# Refining a minibinder against KIF21A

The target is kinesin-like protein KIF21A isoform X2 from *Watersipora subatra*.

Target sequence: MRLTNTQTGGTQNKKAQSFGTVSSCDKVTSSNQSLICVKKAVGHTKAVLSICAAENLLVSGSKDLTCKVWNMSIGSEVLCLGGHPNYVSKVRYCEVNRLVYTVSNSFVKMWDIRAGAKCITVLSSSGLVHDSIPVEPASSSQAILQQGEQQIFDIQVSRDGHKLYTTTGTTVQLWDLNT

Starting binder sequence: NNARRFRMRSLKEQRERHRKVLAFLEARAEDKEVSEEQKEEIRQAAEIIKSWLKDIEKELKALEKALASS

A model of the two together, with the target as the first chain:
Amino acid sequence: MRLTNTQTGGTQNKKAQSFGTVSSCDKVTSSNQSLICVKKAVGHTKAVLSICAAENLLVSGSKDLTCKVWNMSIGSEVLCLGGHPNYVSKVRYCEVNRLVYTVSNSFVKMWDIRAGAKCITVLSSSGLVHDSIPVEPASSSQAILQQGEQQIFDIQVSRDGHKLYTTTGTTVQLWDLNT
Amino acid sequence: NNARRFRMRSLKEQRERHRKVLAFLEARAEDKEVSEEQKEEIRQAAEIIKSWLKDIEKELKALEKALASS
């Protein structure tokens, strides 16, 4: 069975929904020598900077300051993770612990997607741990790093979910998640 | 105080997003062109979102009570 997008396309002048949907791409399948677009996830309002996929879930980070979690089999975003101080430049998902990791400026937010859009931990590049980012969400043009913090460029999570790796400048830091 | 008010605003935004996704899913579950297998997955996702909405309402009530008593 194919997912079919609702016909909300350009023939209607109504504003797009504030949440994302997954639609089938047009069939251009006459060539089996090229990649075939089968689905697209539409809903972010600015550039998508990072994606991570596992089974039927897609996780996306965007210049619109959000991370979206999409269930590709039902054709919809199911979570929109916000409260980031700037662009969401990297995202990761670990199936074992069901945590989503989002990077914005010098922070990594960890989200337990079993509990909805619940951020359970914030890690800063300096190693400080908080329950949430205390700073109000910045405008998309705000790029100010807090003193003593560095931009986090990338993250990775071990398959078992016990280790988190982050990059700052010329350094890779390893964090023991110990759960 | 200010932290609680910020948390309440964030929860209200999450609530609105969940309500919109839920309405979309419920409409899709009644779409005759969606297979019965897909309808069941949609209904299960909708039930999860309903449970998240219940948790948000519970937290909002607790925050309102805490603000009223401070």

All structures and outcomes here are computed predictions rather than measurements, and real binding may differ.

## Variant 1

The starting design, the first reference, receives K to I at position 20 and E to W at position 41. K20, in helix 1, grazes the target's F19, while E41, in helix 2, hydrogen bonds to the target's S73.

The pair is predicted to be severely damaging and is discarded. No reliable binding pose emerges. Tryptophan may be too bulky to replace the glutamate beside serine, though the isoleucine could also contribute.

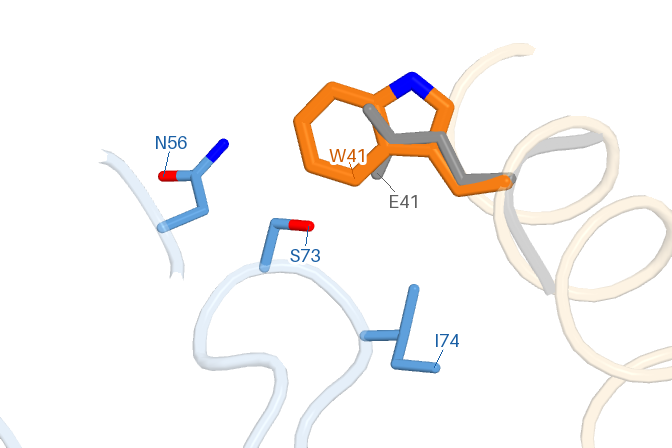
E (gray) to W (orange) at position 41, overlaid on the reference pose, with target residues N56, S73 and I74 in blue. Only one of the repeated predictions is pictured each time, with dashes for its possible hydrogen bonds; the text counts only contacts that most of the models share.

## Variant 2

Helix 1 takes H to Y at position 18 and L to I at position 25. H18 lightly touches the target's V78 and L79, and L25 its I74 and S76.

This is a poorer predicted binder, so the reference stands. Its placement is uncertain. Possibly tyrosine crowds the target strand, or the β-branched isoleucine suits the helix less well.

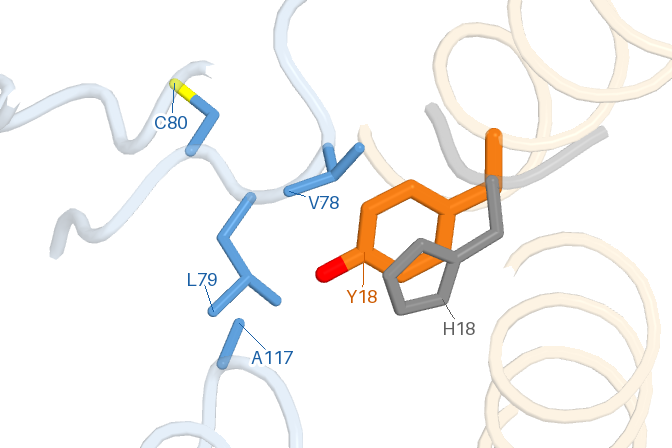
H to Y at position 18, near target residues V78, L79, C80 and A117.

## Variant 3

The replacements are F to L at position 24 and Q to L at position 38. F24, in helix 1, rests against the target's F19, T21 and S76. Q38, in helix 2, hydrogen bonds to the target backbone at S73.

The variant is predicted to bind more weakly and is set aside. It has no dependable pose. Leucine cannot make glutamine's hydrogen bond, but neither replacement can be singled out.

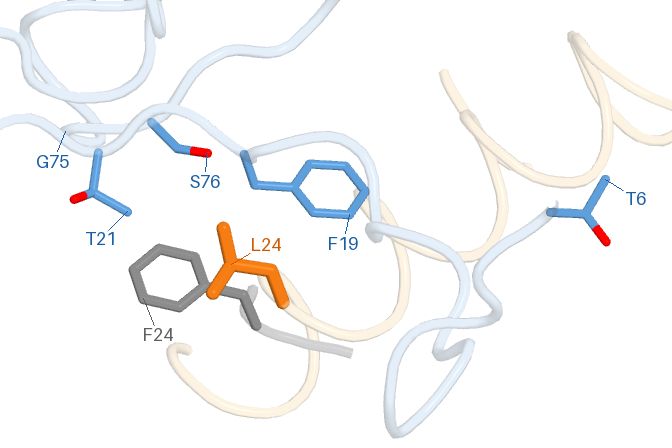
F to L at position 24, beside target residues F19, T21 and S76.

## Variant 4

Helix 1 receives N to R at position 2 and K to A at position 20. N2 has no lasting target contact, and K20 only brushes the target's F19.

The combination is predicted to be advantageous and becomes the reference. A20 packs against the target's F19, while the binder's R2 stays unengaged. A methyl group plausibly suits the aromatic ring better than a long, charged chain.

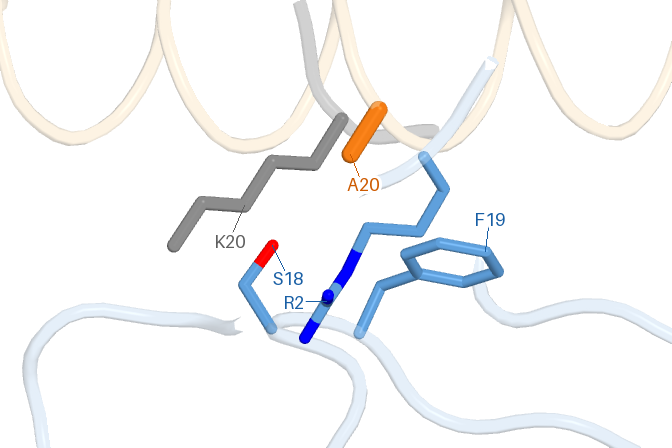
K to A at position 20, with target residues S18 and F19.

## Variant 5

This variant combines R to Q at position 17 with A to G at position 45. R17, in helix 1, touches the target's C80, hydrogen bonds to its S18 backbone and lies near its similarly charged K68. A45, in helix 2, grazes the target's I74.

A strongly deleterious effect is predicted, and the reference is retained. No clear pose forms. Losing arginine's reach, or loosening the helix with glycine, may outweigh any relief of charge repulsion.

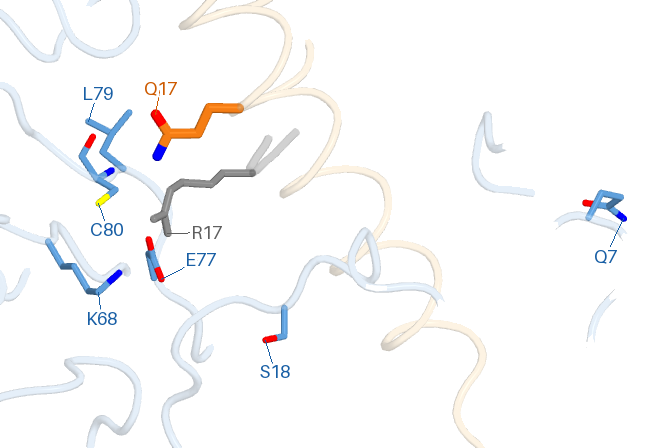
R to Q at position 17, among target residues S18, K68 and C80.

## Variant 6

In helix 1, the replacements are A to K at position 3 and F to D at position 24. A3 makes no stable contact, whereas F24 lies against the target's F19, T21 and S76.

The variant is predicted to bind more tightly, and both replacements carry forward. D24 keeps only the packing with the target's F19, and K3 finds no steady partner. The contacts do not explain the gain, but the ring at position 24 appears dispensable.

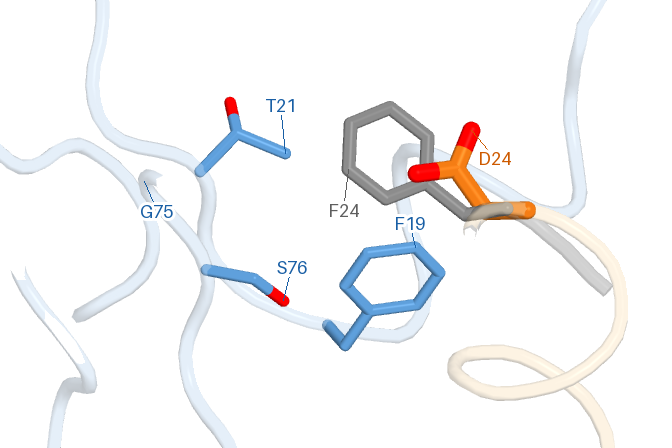
F to D at position 24, beside target residues F19, T21 and S76.

## Variant 7

Next come K to D at position 3 and R to L at position 28, both in helix 1. K3 is unengaged, and R28 hydrogen bonds to the target backbone at I74.

The result is a far poorer predicted binder and is dropped. It cannot be placed reliably. Leucine's side chain donates no hydrogen bond, which may matter, as may the charge reversal at position 3.

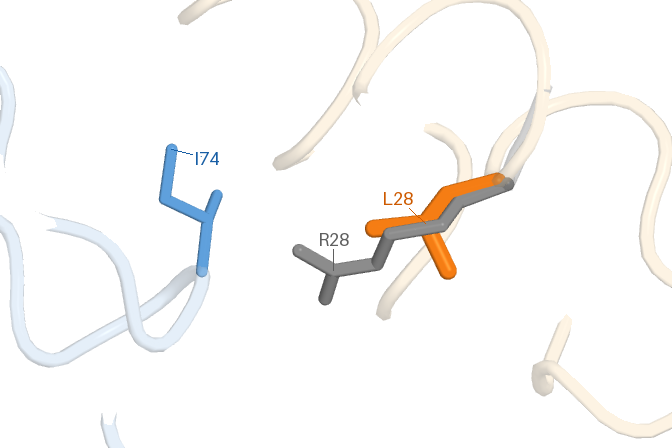
R to L at position 28, overlaid on the reference pose beside target residue I74.

## Variant 8

R to H at position 17 accompanies W to F at position 52. R17 contacts the target's C80. W52, in helix 2, lies against the target's V78, L79 and G116 and hydrogen bonds to its R114 backbone.

Binding is predicted to be much weaker, leaving the reference unchanged. No convincing pose results. Phenylalanine lacks both the breadth and the NH of the indole ring, a likely contributor.

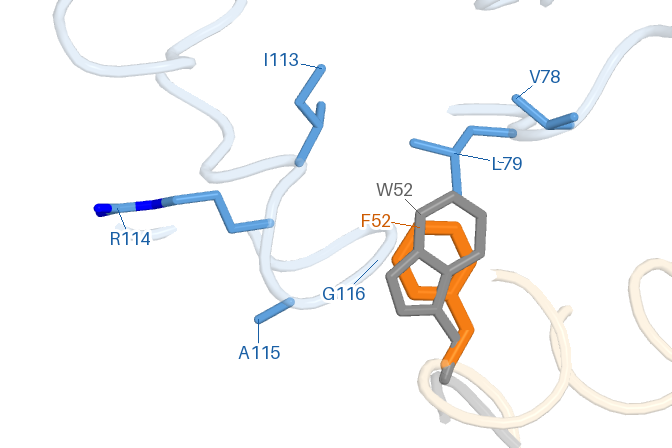
W to F at position 52, overlaid on the reference pose near target residues V78, L79, R114 and G116.

## Variant 9

The replacements are V to R at position 21 and I to R at position 42. V21, in helix 1, packs against the target's F19, and I42, in helix 2, skims its I74.

Together they are predicted to be highly damaging, and neither is kept. The pose is unresolved. Long, charged side chains are probably costly to bury against these nonpolar groups.

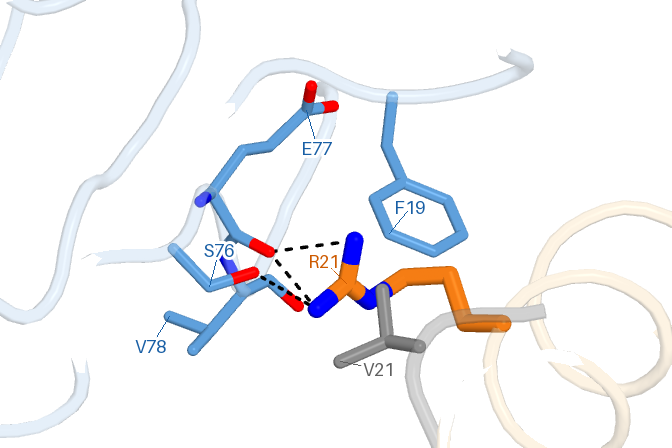
V to R at position 21, with target residues F19, S76, E77 and V78.

## Variant 10

Helix 1 takes F to Y at position 6 and L to F at position 25. In the reference, F6 has no persistent contact, and L25 rests on the target's I74.

The pair is predicted to be beneficial, making this the new reference. Y6 meets the target's E136, and F25 covers its I74 and S76. The binder's E41 also gains packing with I74, while W52 loses the target's V78. The broader phenylalanine may fill the interface better, although tyrosine could share the credit.

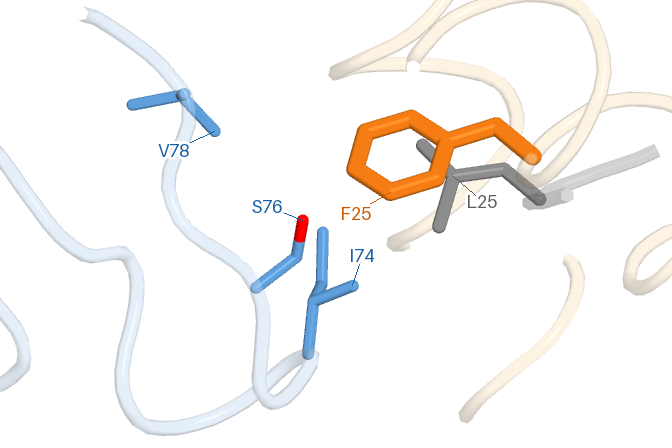
L to F at position 25, with target residues I74, S76 and V78.

## Variant 11

E to A at position 26 is paired with Q to I at position 38. E26, in helix 1, has no regular target partner, and Q38 hydrogen bonds to the target's S73 backbone.

The replacements are predicted to be neutral, and the reference stays. A26 remains unengaged, and I38 merely brushes the target's S73. The glutamine's hydrogen bond therefore seems to contribute little.

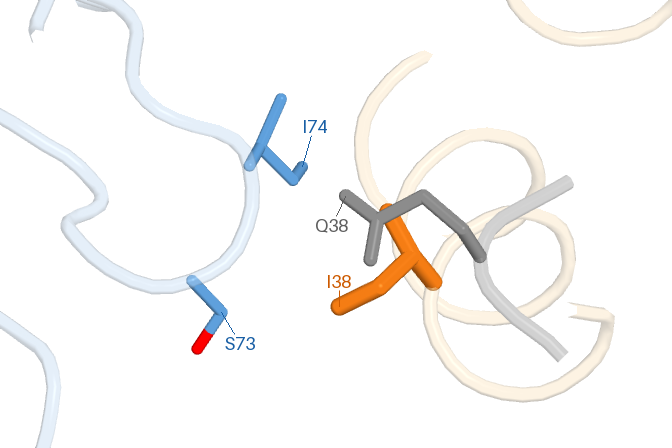
Q to I at position 38, beside target residues S73 and I74.

## Variant 12

This variant carries R to K at position 28 and Q to E at position 44. R28 hydrogen bonds to the target's I74 backbone, while Q44, in helix 2, makes no consistent contact.

It is predicted to bind far more weakly and is rejected. K28 only skims the target's I74, G75 and S76, and E44 is unengaged. Lysine preserves the charge but apparently not arginine's bonding geometry. The added negative charge at position 44 may also count.

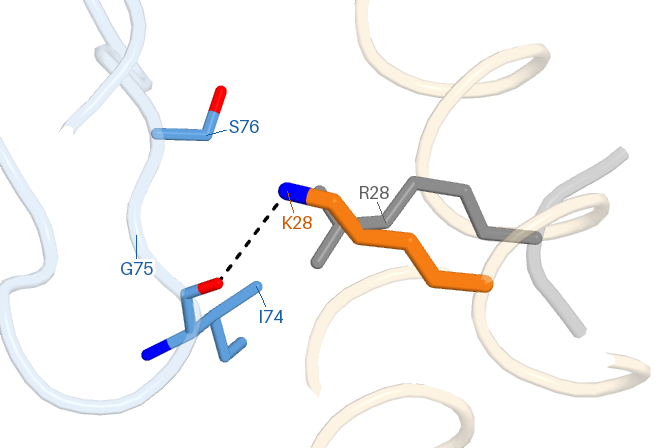
R to K at position 28, near target residues I74, G75 and S76.

## Variant 13

The replacements are adjacent: R to H at position 17 and H to Y at position 18. R17 sits against the target's C80, and H18 grazes its V78 and L79.

The pair is predicted to be strongly deleterious and is not adopted. H17 contacts the target's E77 and hydrogen bonds to its V78 backbone. Y18 contacts the target's L79 and bonds to its A117 backbone, and W52 regains the target's V78. These added contacts leave the decline unexplained.

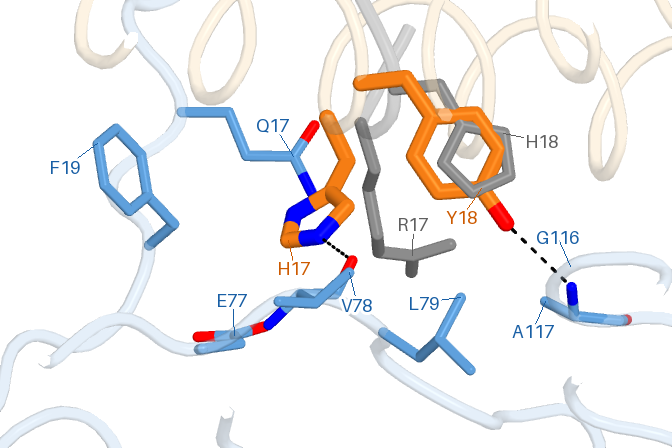
R to H at position 17 and H to Y at position 18, with target residues E77, V78, L79 and A117.

## Variant 14

Here A to T at position 20 joins R to E at position 28. A20 touches the target's F19, and R28 hydrogen bonds to its I74 backbone.

A much poorer predicted binder results, so the reference holds. No trustworthy pose is found. Glutamate cannot donate a hydrogen bond to a backbone carbonyl, and threonine may crowd the target's ring.

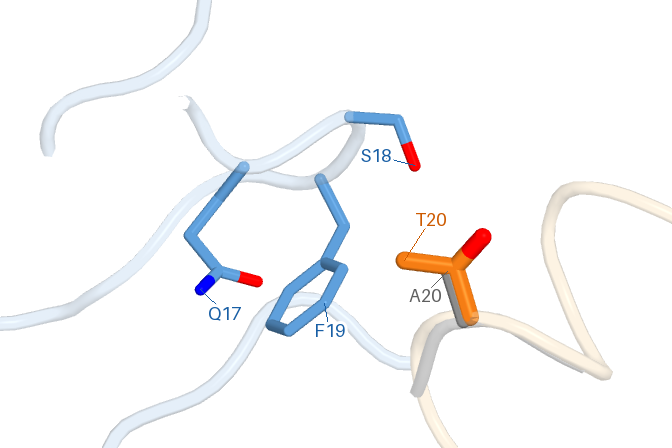
A to T at position 20, overlaid on the reference pose near target residues Q17, S18 and F19.

## Variant 15

R to H at position 17 is now combined with R to K at position 28. R17 packs against the target's C80, and R28 bonds to its I74 backbone.

The combination is predicted to be tolerated, without displacing the reference. H17 contacts the target's F19, E77, L79 and C80 and hydrogen bonds to E77, while W52 recovers the target's V78. K28 again only skims target residues 74 to 76. Histidine's wider contacts may offset the lost backbone bond, suggesting that a replacement's effect depends on its partner.

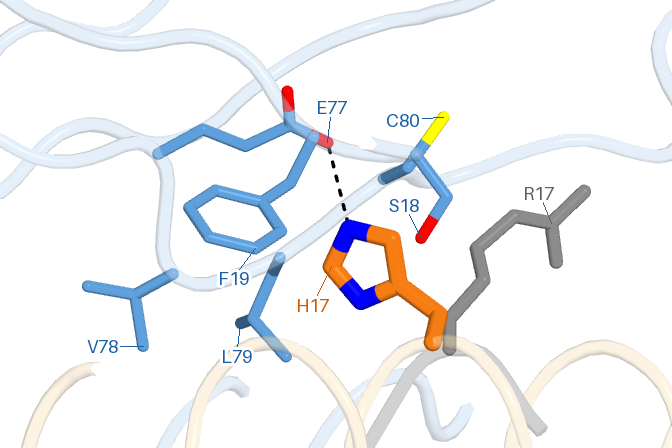
R to H at position 17, among target residues F19, E77, L79 and C80.

## Variant 16

The replacements are D to Y at position 24 and I to R at position 42. D24 lies against the target's F19, and I42 against its I74.

Weaker binding is predicted, and neither carries forward. Y24 touches the target's Q17 and F19, and R42 still meets I74. The binder's A45 gains packing there, but E41 loses it and R28 loses its backbone bond. W52 trades the target's A115 for V78. The new arginine may disturb its neighbours around the target's I74.

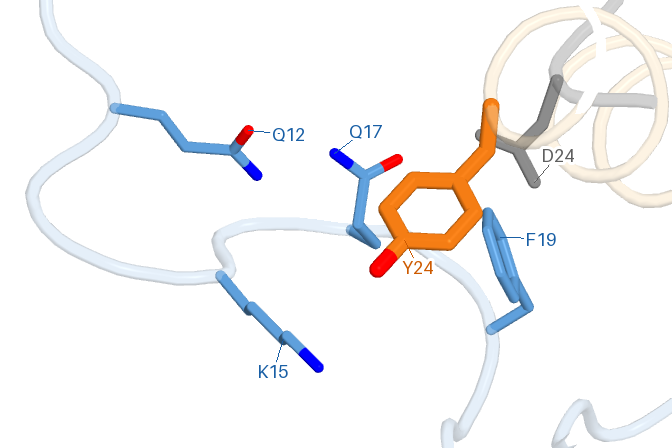
D to Y at position 24, with target residues Q17 and F19.

## Variant 17

R to F at position 9 comes with W to V at position 52. R9, in helix 1, has no lasting contact. W52 covers the target's L79, A115 and G116 and hydrogen bonds to its R114 backbone.

The variant is predicted to bind much more weakly and is discarded. The binder shifts, with F9 unengaged and V52 packing only against the target's G116. Valine is probably too small to bridge strand and loop, and its side chain cannot hydrogen bond.

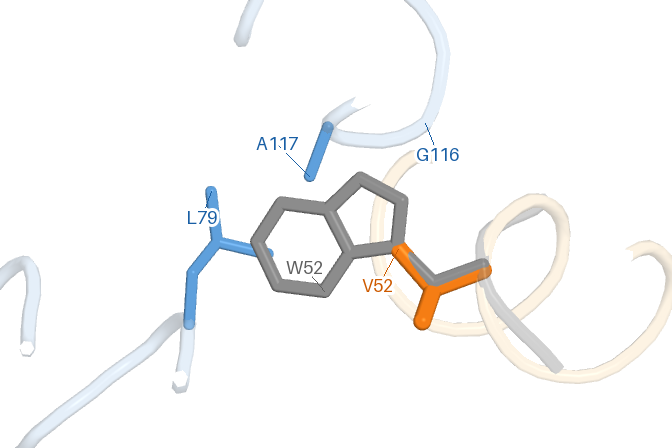
W to V at position 52, with the reference binder overlaid on the new pose near target residues L79, G116 and A117.

## Variant 18

Helix 2 receives Q to S at position 38 and A to R at position 45. Q38 hydrogen bonds to the target's S73 backbone, and A45 lightly touches its I74.

The pair is predicted to be very damaging, and the reference remains. No credible pose is obtained. Since variant 11 tolerates losing the glutamine, crowding of the target loop by arginine is the likelier cause.

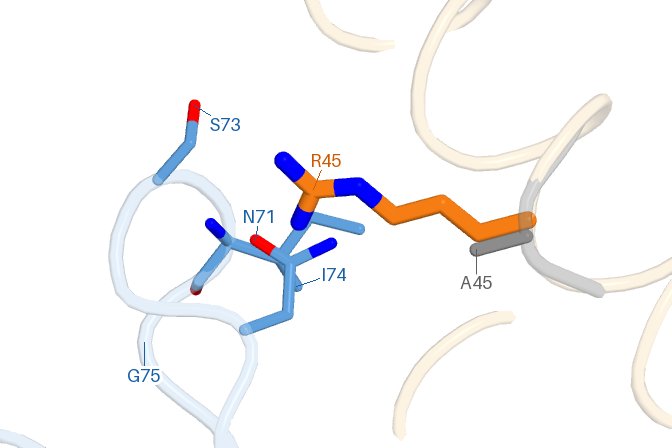
A to R at position 45, overlaid on the reference pose near target residues N71, S73, I74 and G75.

## The best design and what the target favors

Variant 10 is the best overall, a far better predicted binder than the start, with a confidently modelled interface. It accumulates R2, K3, Y6, A20, D24 and F25.

Final binder sequence: NRKRRYRMRSLKEQRERHRAVLADFEARAEDKEVSEEQKEEIRQAAEIIKSWLKDIEKELKALEKALASS

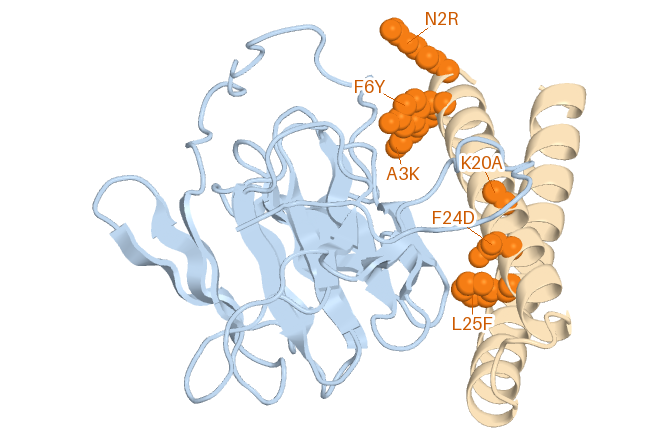
The final complex, with the target pale blue, the binder pale orange and side chains that differ from the start as orange spheres.

The predictions favor a binder that engages three patches. Against the target's F19, they favor compact nonpolar residues, alanine at position 20 and valine at 21, while position 24 needs no aromatic ring.

Around the target's S73 and I74, they favor hydrophobic packing from F25 and I42, flanked by hydrogen bonds from R28 and E41. The bond from Q38 appears optional.

At the target's L79 and its loop from R114 to G116, they favor tryptophan at position 52, which offers both a broad ring and a hydrogen bond donor. The binder's R17 adds packing with the target's C80, and Y6 reaches its E136.

The predictions argue against shrinking W52, placing arginine at positions 21, 42 or 45, putting tryptophan at 41 or tyrosine at 18, and replacing R17 or R28, except with histidine and lysine together. Because every replacement is tested alongside another, these preferences for single positions remain inferences.